The binder covered a mostly helical surface of an EthD domain-containing protein from Pleosporineae, where exposed leucines and alanines lay among polar side chains. It was a 76-residue minibinder that reached this surface with two helices. All structures, and every gain, loss or tie described here, were computed rather than measured.

Target sequence: MTISVIILYTRRADISPAEFRRYIEEVHVPIQKSVMGEYFPLSFSRKYVSRVDSGAGDRLGAPYASRKHGDPASPVVLVGSPDQLGWDMMGEMIFRDELHLQQCYAAINSLKGQQMKDDEENFSETHQLKVVLMSESTAA

Starting binder sequence: MRRRGSRRERRRERRERWRESILVNMAILERTLEYYQNRALKDNSPKPKEQYEEFRKQYRKHRPENLEELERLDEE

On the binder's first helix, W18 and I22 lay against target L111, N25 and I28 against target N109, and T32 and Y36 against target Q102. On the second, Q51, E54, F55 and Q58 covered target Y39, L99, Q103 and A106, while E69 reached target L111. Each step changed the parent, the best binder up to that point.

Step 1 was Y36M, and predicted affinity decreased. The tyrosine had rested on target L99 and Q102, hydrogen bonding to the backbone of the former and the side chain of the latter. Methionine only grazed L99, and a new salt bridge from binder R39 to target E98 apparently did not compensate.

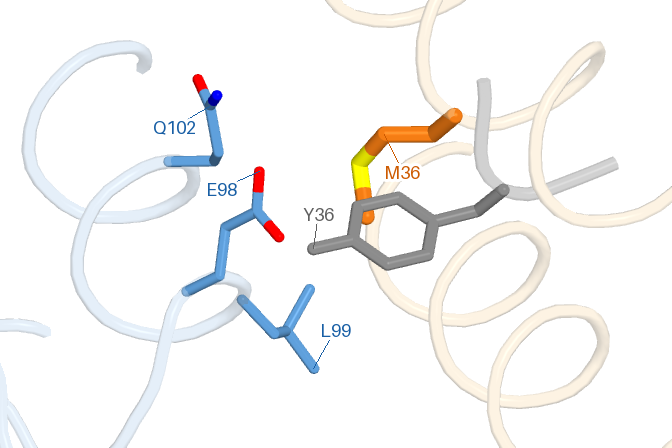
Y36M near target E98, L99 and Q102, with the old side chain in gray, the new one in orange and target residues in blue. Dashes in these pictures mark polar contacts in a single prediction; some don't hold up in repeat predictions, and the text doesn't count them.

Step 2 combined N25G, I28F and Y35F on the first helix, and the modelled interface was essentially unchanged. Glycine gave up most contact with target N109, F28 reached target Q102 instead of N109, and F35 lost a faint contact. New hydrogen bonds from binder S21 to target Q114 and K117 may have offset the losses. The parent stayed.

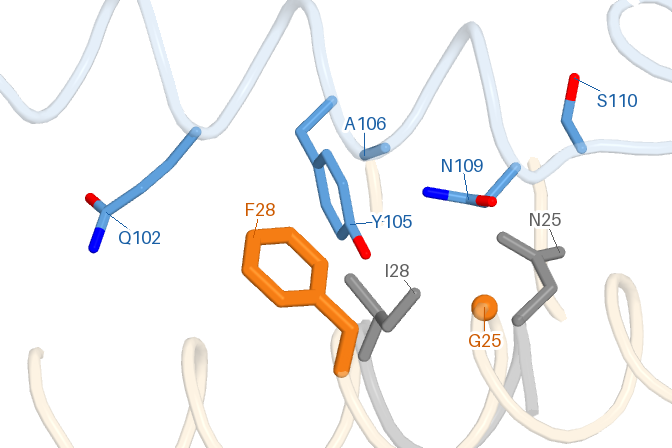
I28F and N25G with target Q102, Y105, A106, N109 and S110.

With Y35F, N66Q and E69R in step 3, the modelled interface deteriorated. R69 lay against target L111 as the glutamate had, Q66 brushed target N109 instead of L111, and F35 made no lasting contact. Binder Y36 lost its hydrogen bond to target Q102, but no single change could be blamed.

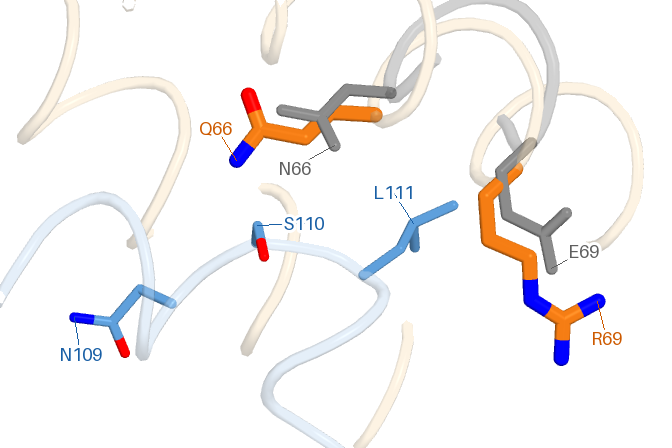
E69R and N66Q beside target N109, S110 and L111.

Step 4, Q51L, decreased predicted affinity sharply. The glutamine, on the second helix, had touched target L99. Leucine might seem a natural partner for another leucine, yet the variant could not be placed reliably on the target. The old contact did not explain this.

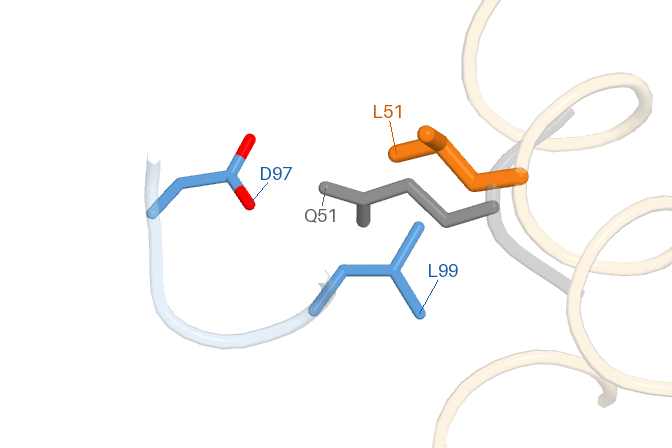
Q51L near target D97 and L99.

Step 5 tried Y36L, and the modelled interface deteriorated severely. No dependable binding arrangement emerged. Like methionine, leucine lacks tyrosine's flat ring and hydroxyl, suggesting that hydrophobicity alone was insufficient beside target L99 and Q102.

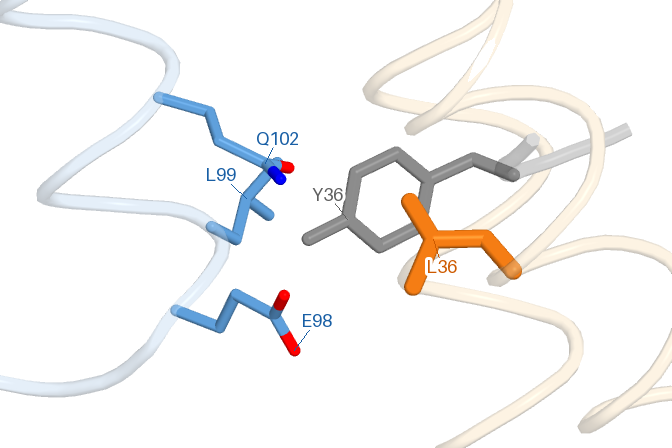
Y36L beside target E98, L99 and Q102.

In step 6, N25T, I28R and Q58N together decreased predicted affinity. T25 still met target N109. R28 hydrogen bonded to target Y105 but gave up isoleucine's contacts with A106 and N109, while N58 hydrogen bonded to target Y39 and Q103. These polar gains may have counted for less than lost packing, including that of binder I22 on target L111.

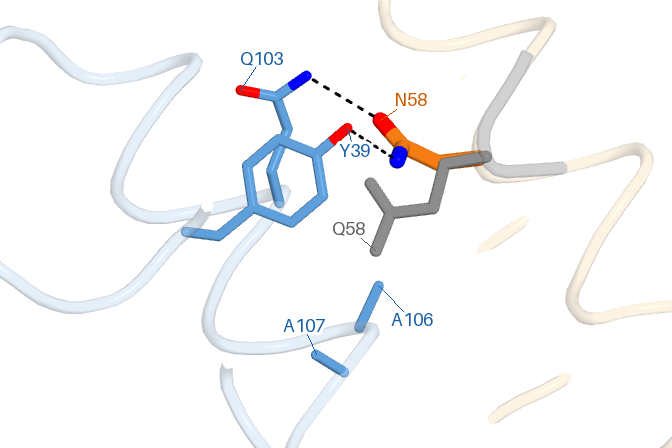
Q58N among target Y39, Q103, A106 and A107.

Step 7 brought Q51F, E54Q and E65I to the second helix, and predicted affinity decreased greatly. F51 touched target D97 as well as L99, Q54 kept L99 but lost target Q103, and I65 remained marginal at target L111. Binder Y36 lost its hydrogen bonds and its contact with L99, possibly the costliest effect.

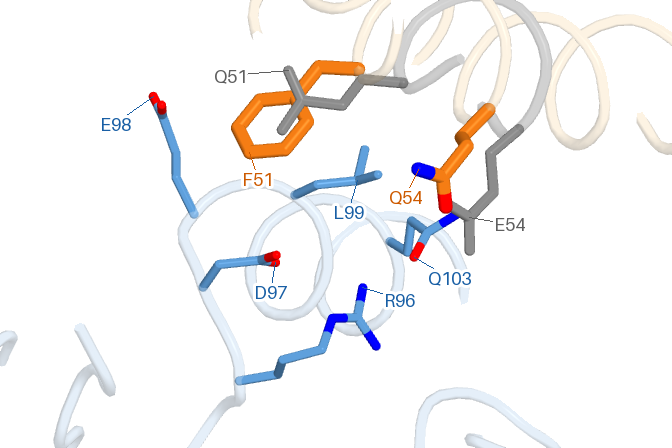
E54Q and Q51F with target R96, D97, E98, L99 and Q103.

After S21K, L29R and N66D in step 8, the modelled interface deteriorated drastically. The original residues had only skimmed target Q114, A106 and L111, respectively, and the variant had no trustworthy placement. Charges near the target's nonpolar side chains may have been unwelcome, but their effects were not separated.

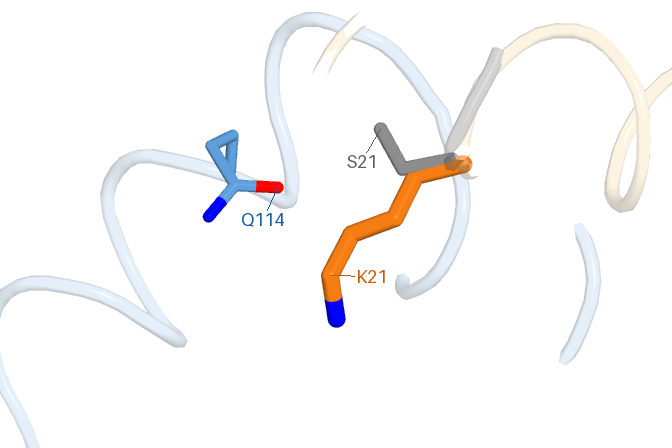
S21K near target Q114, with the variant laid onto the parent's pose.

Step 9 made the single change I22E, and predicted affinity decreased steeply. The isoleucine had rested against target L111, and with glutamate no convincing complex formed. A carboxylate is costly to shield from water, so this spot probably needed a nonpolar partner.

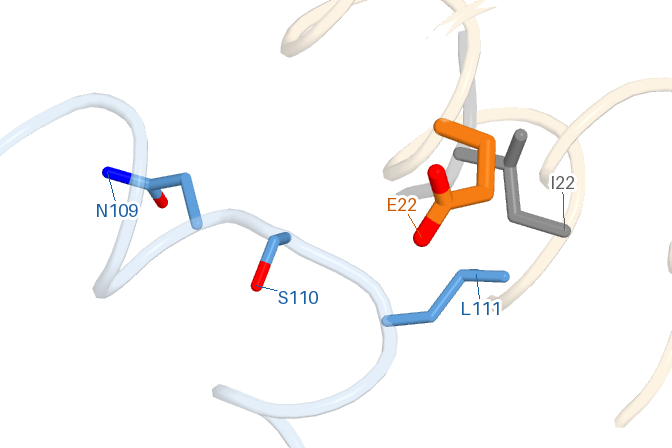
I22E near target N109, S110 and L111, with the variant laid onto the parent's pose.

Step 10 was Q58V, and predicted affinity increased. Valine kept glutamine's contacts with target Y39 and Q103 while giving up the hydrogen bond to the Q103 backbone. The backbone of binder E54 now bonded to Q103, and binder H62 reached target S110. A compact nonpolar side chain may have let the second helix settle better. This variant became the parent.

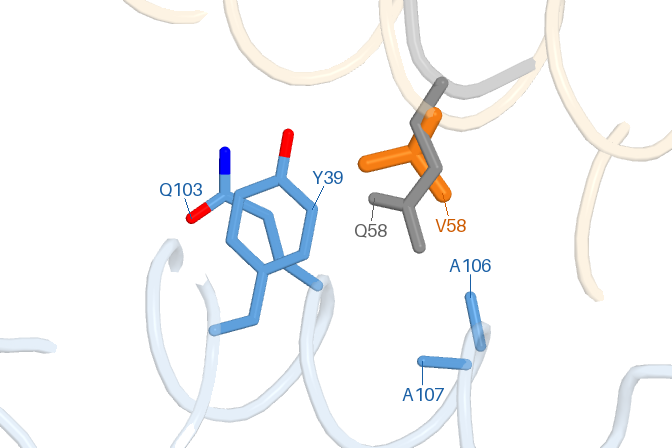
Q58V among target Y39, Q103, A106 and A107.

With N66Q in step 11, the modelled interface improved. Asparagine had grazed target L111; the longer glutamine lightly touched N109 too, and neighbouring binder E65 came to rest on L111. Extra reach plausibly helped, although the contacts were modest. The change, which had been part of a losing combination in step 3, was carried forward.

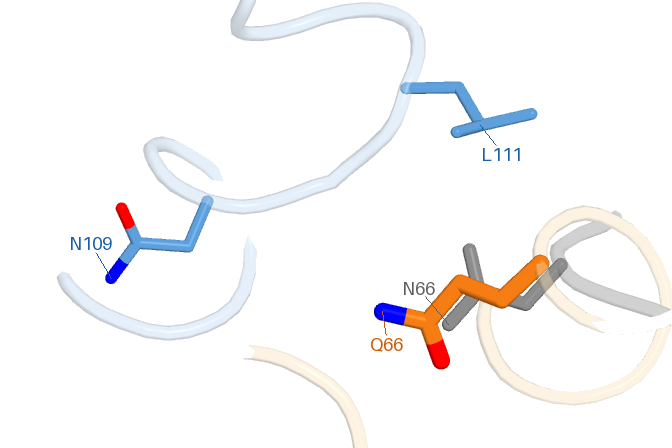
N66Q beside target N109 and L111.

Step 12 introduced I28F, Q51Y and F55V, and predicted affinity decreased heavily. In the parent, I28 met target Y105, Q51 met L99, and F55 spanned L99, Q102, Q103 and A106. The variant found no reliable position. Valine could hardly cover the ring's area, though bulk at binder position 51 was another suspect.

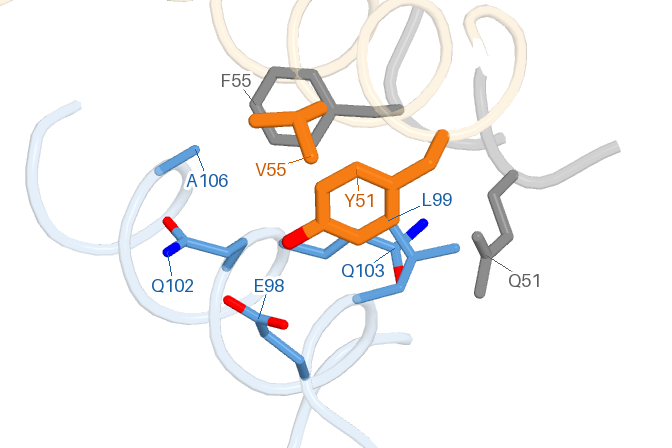
F55V and Q51Y with target E98, L99, Q102, Q103 and A106.

For V58L in step 13, predicted affinity decreased. Leucine retained target Y39 and Q103 and added A106, but binder E65 lost target L111. The larger side chain may have shifted the helix, so that touching more residues locally brought no benefit.

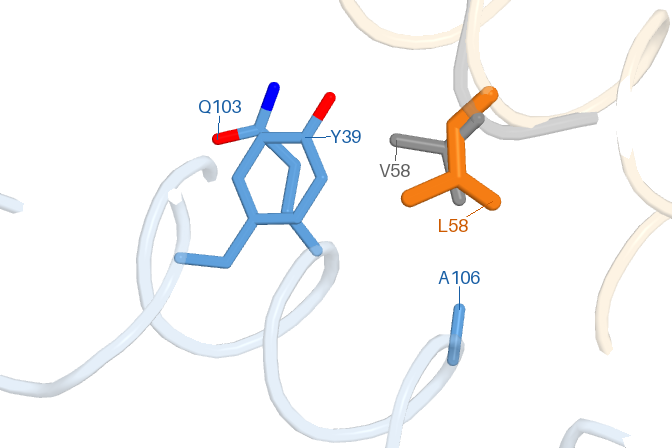
V58L with target Y39, Q103 and A106.

Step 14 tested T32I on the first helix, and the modelled interface deteriorated. Both residues lay against target Q102, and binder L29 gained contact with target A106. The contacts offered no explanation, though threonine's smaller, partly polar side chain may better suit a neighbouring amide.

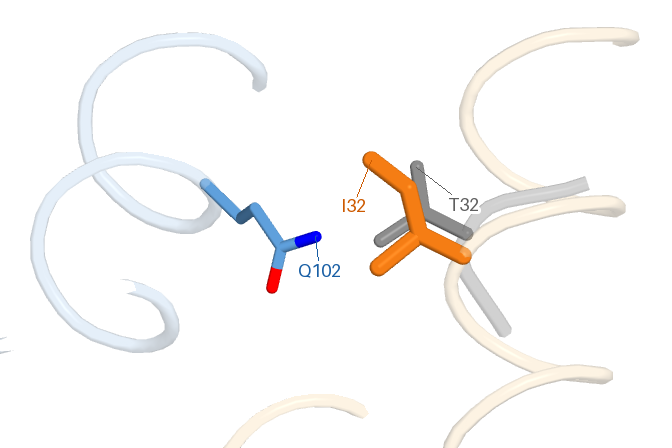
T32I beside target Q102.

R4G, Y36L and V58Q made up step 15, and predicted affinity decreased substantially. No credible complex was obtained. R4, in a loop, had made no persistent target contact. The other changes removed the ring from target L99 and Q102 and undid the valine beside target Y39 and Q103, and each had been unfavourable in an earlier comparison.

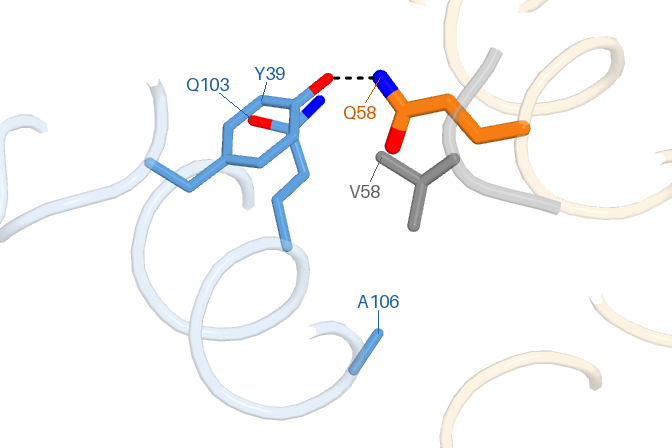
V58Q with target Y39, Q103 and A106.

Step 16, E54Q, left predicted affinity about level. Glutamate had lightly touched target Y39, L99 and Q103, whereas glutamine rested on L99, and binder K57 gained a salt bridge to target E38. The charge at position 54 seemed dispensable, and the parent was retained.

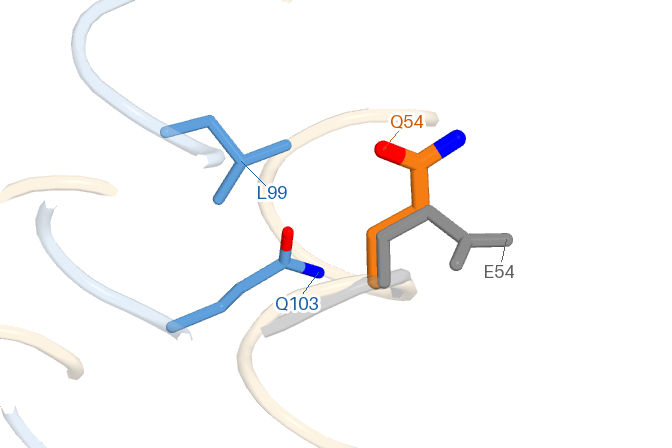
E54Q near target L99 and Q103.

Under L29F, F55K and V58N in step 17, the modelled interface deteriorated markedly. The variant could not be positioned with any certainty. L29 had only brushed target A106, but F55 and V58 had together covered target Y39, L99, Q102, Q103 and A106. Making both polar probably weakened that cover, though neither change was isolated.

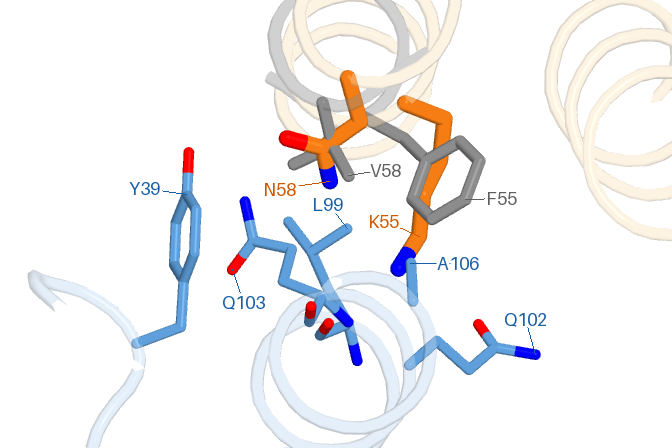
F55K and V58N with target Y39, L99, Q102, Q103 and A106, the variant laid onto the parent's pose.

Step 18 combined L29N, Q51D and L67V, and predicted affinity increased. Where leucine had skimmed target A106, N29 rested on it and hydrogen bonded to the backbones of A106 and N109. Binder N25 exchanged its bond to the N109 backbone for bonds to target Q114 and K117. D51 only grazed target L99, and position 67 stayed clear of the target. The new hydrogen bonds were a plausible cause, but the changes were tested, and kept, together.

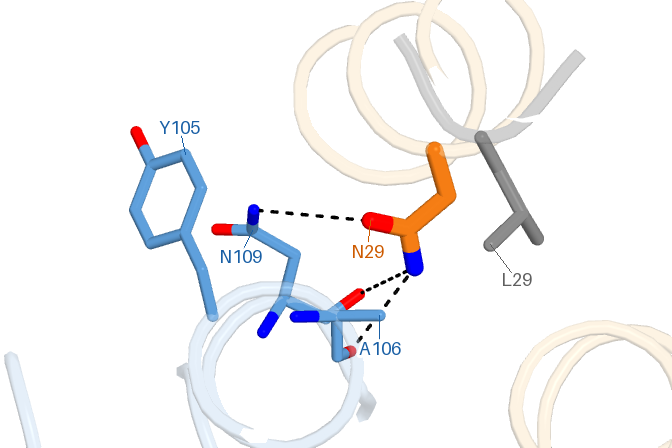
L29N beside target Y105, A106 and N109.

That variant was the best overall, carrying L29N, Q51D, Q58V, N66Q and L67V. Its predicted affinity was far above that of the start, and its interface was modelled with confidence.

Final binder sequence: MRRRGSRRERRRERRERWRESILVNMAINERTLEYYQNRALKDNSPKPKEDYEEFRKVYRKHRPEQVEELERLDEE

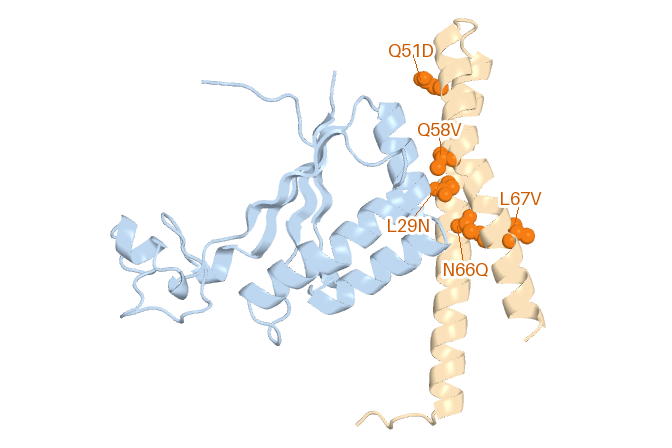
The final complex, with the target in pale blue, the binder in pale orange and side chains that differ from the start as orange spheres.

For this target, the predictions favor nonpolar cover of the exposed leucines and alanines, with amides supplying hydrogen bonds nearby. Binder W18 and I22 covered target L111, and binder Y36 covered target L99 and Q102, where its ring remained even after its hydrogen bonds had gone. Binder F55 and a compact V58 covered target Q103 and A106. Threonine was preferred to isoleucine at binder position 32. In the final model, binder N25 bonded to target Q114 and K117, N29 to the target backbone at A106 and N109, and Q66 to the backbone at N109.

The predictions argue against glutamate at binder position 22, aliphatic replacements at 36, leucine or aromatic residues at 51, and side chains larger than valine at 58. Replacing F55 also looked risky, although that evidence, like the evidence on aromatics at 51, came only from combined changes.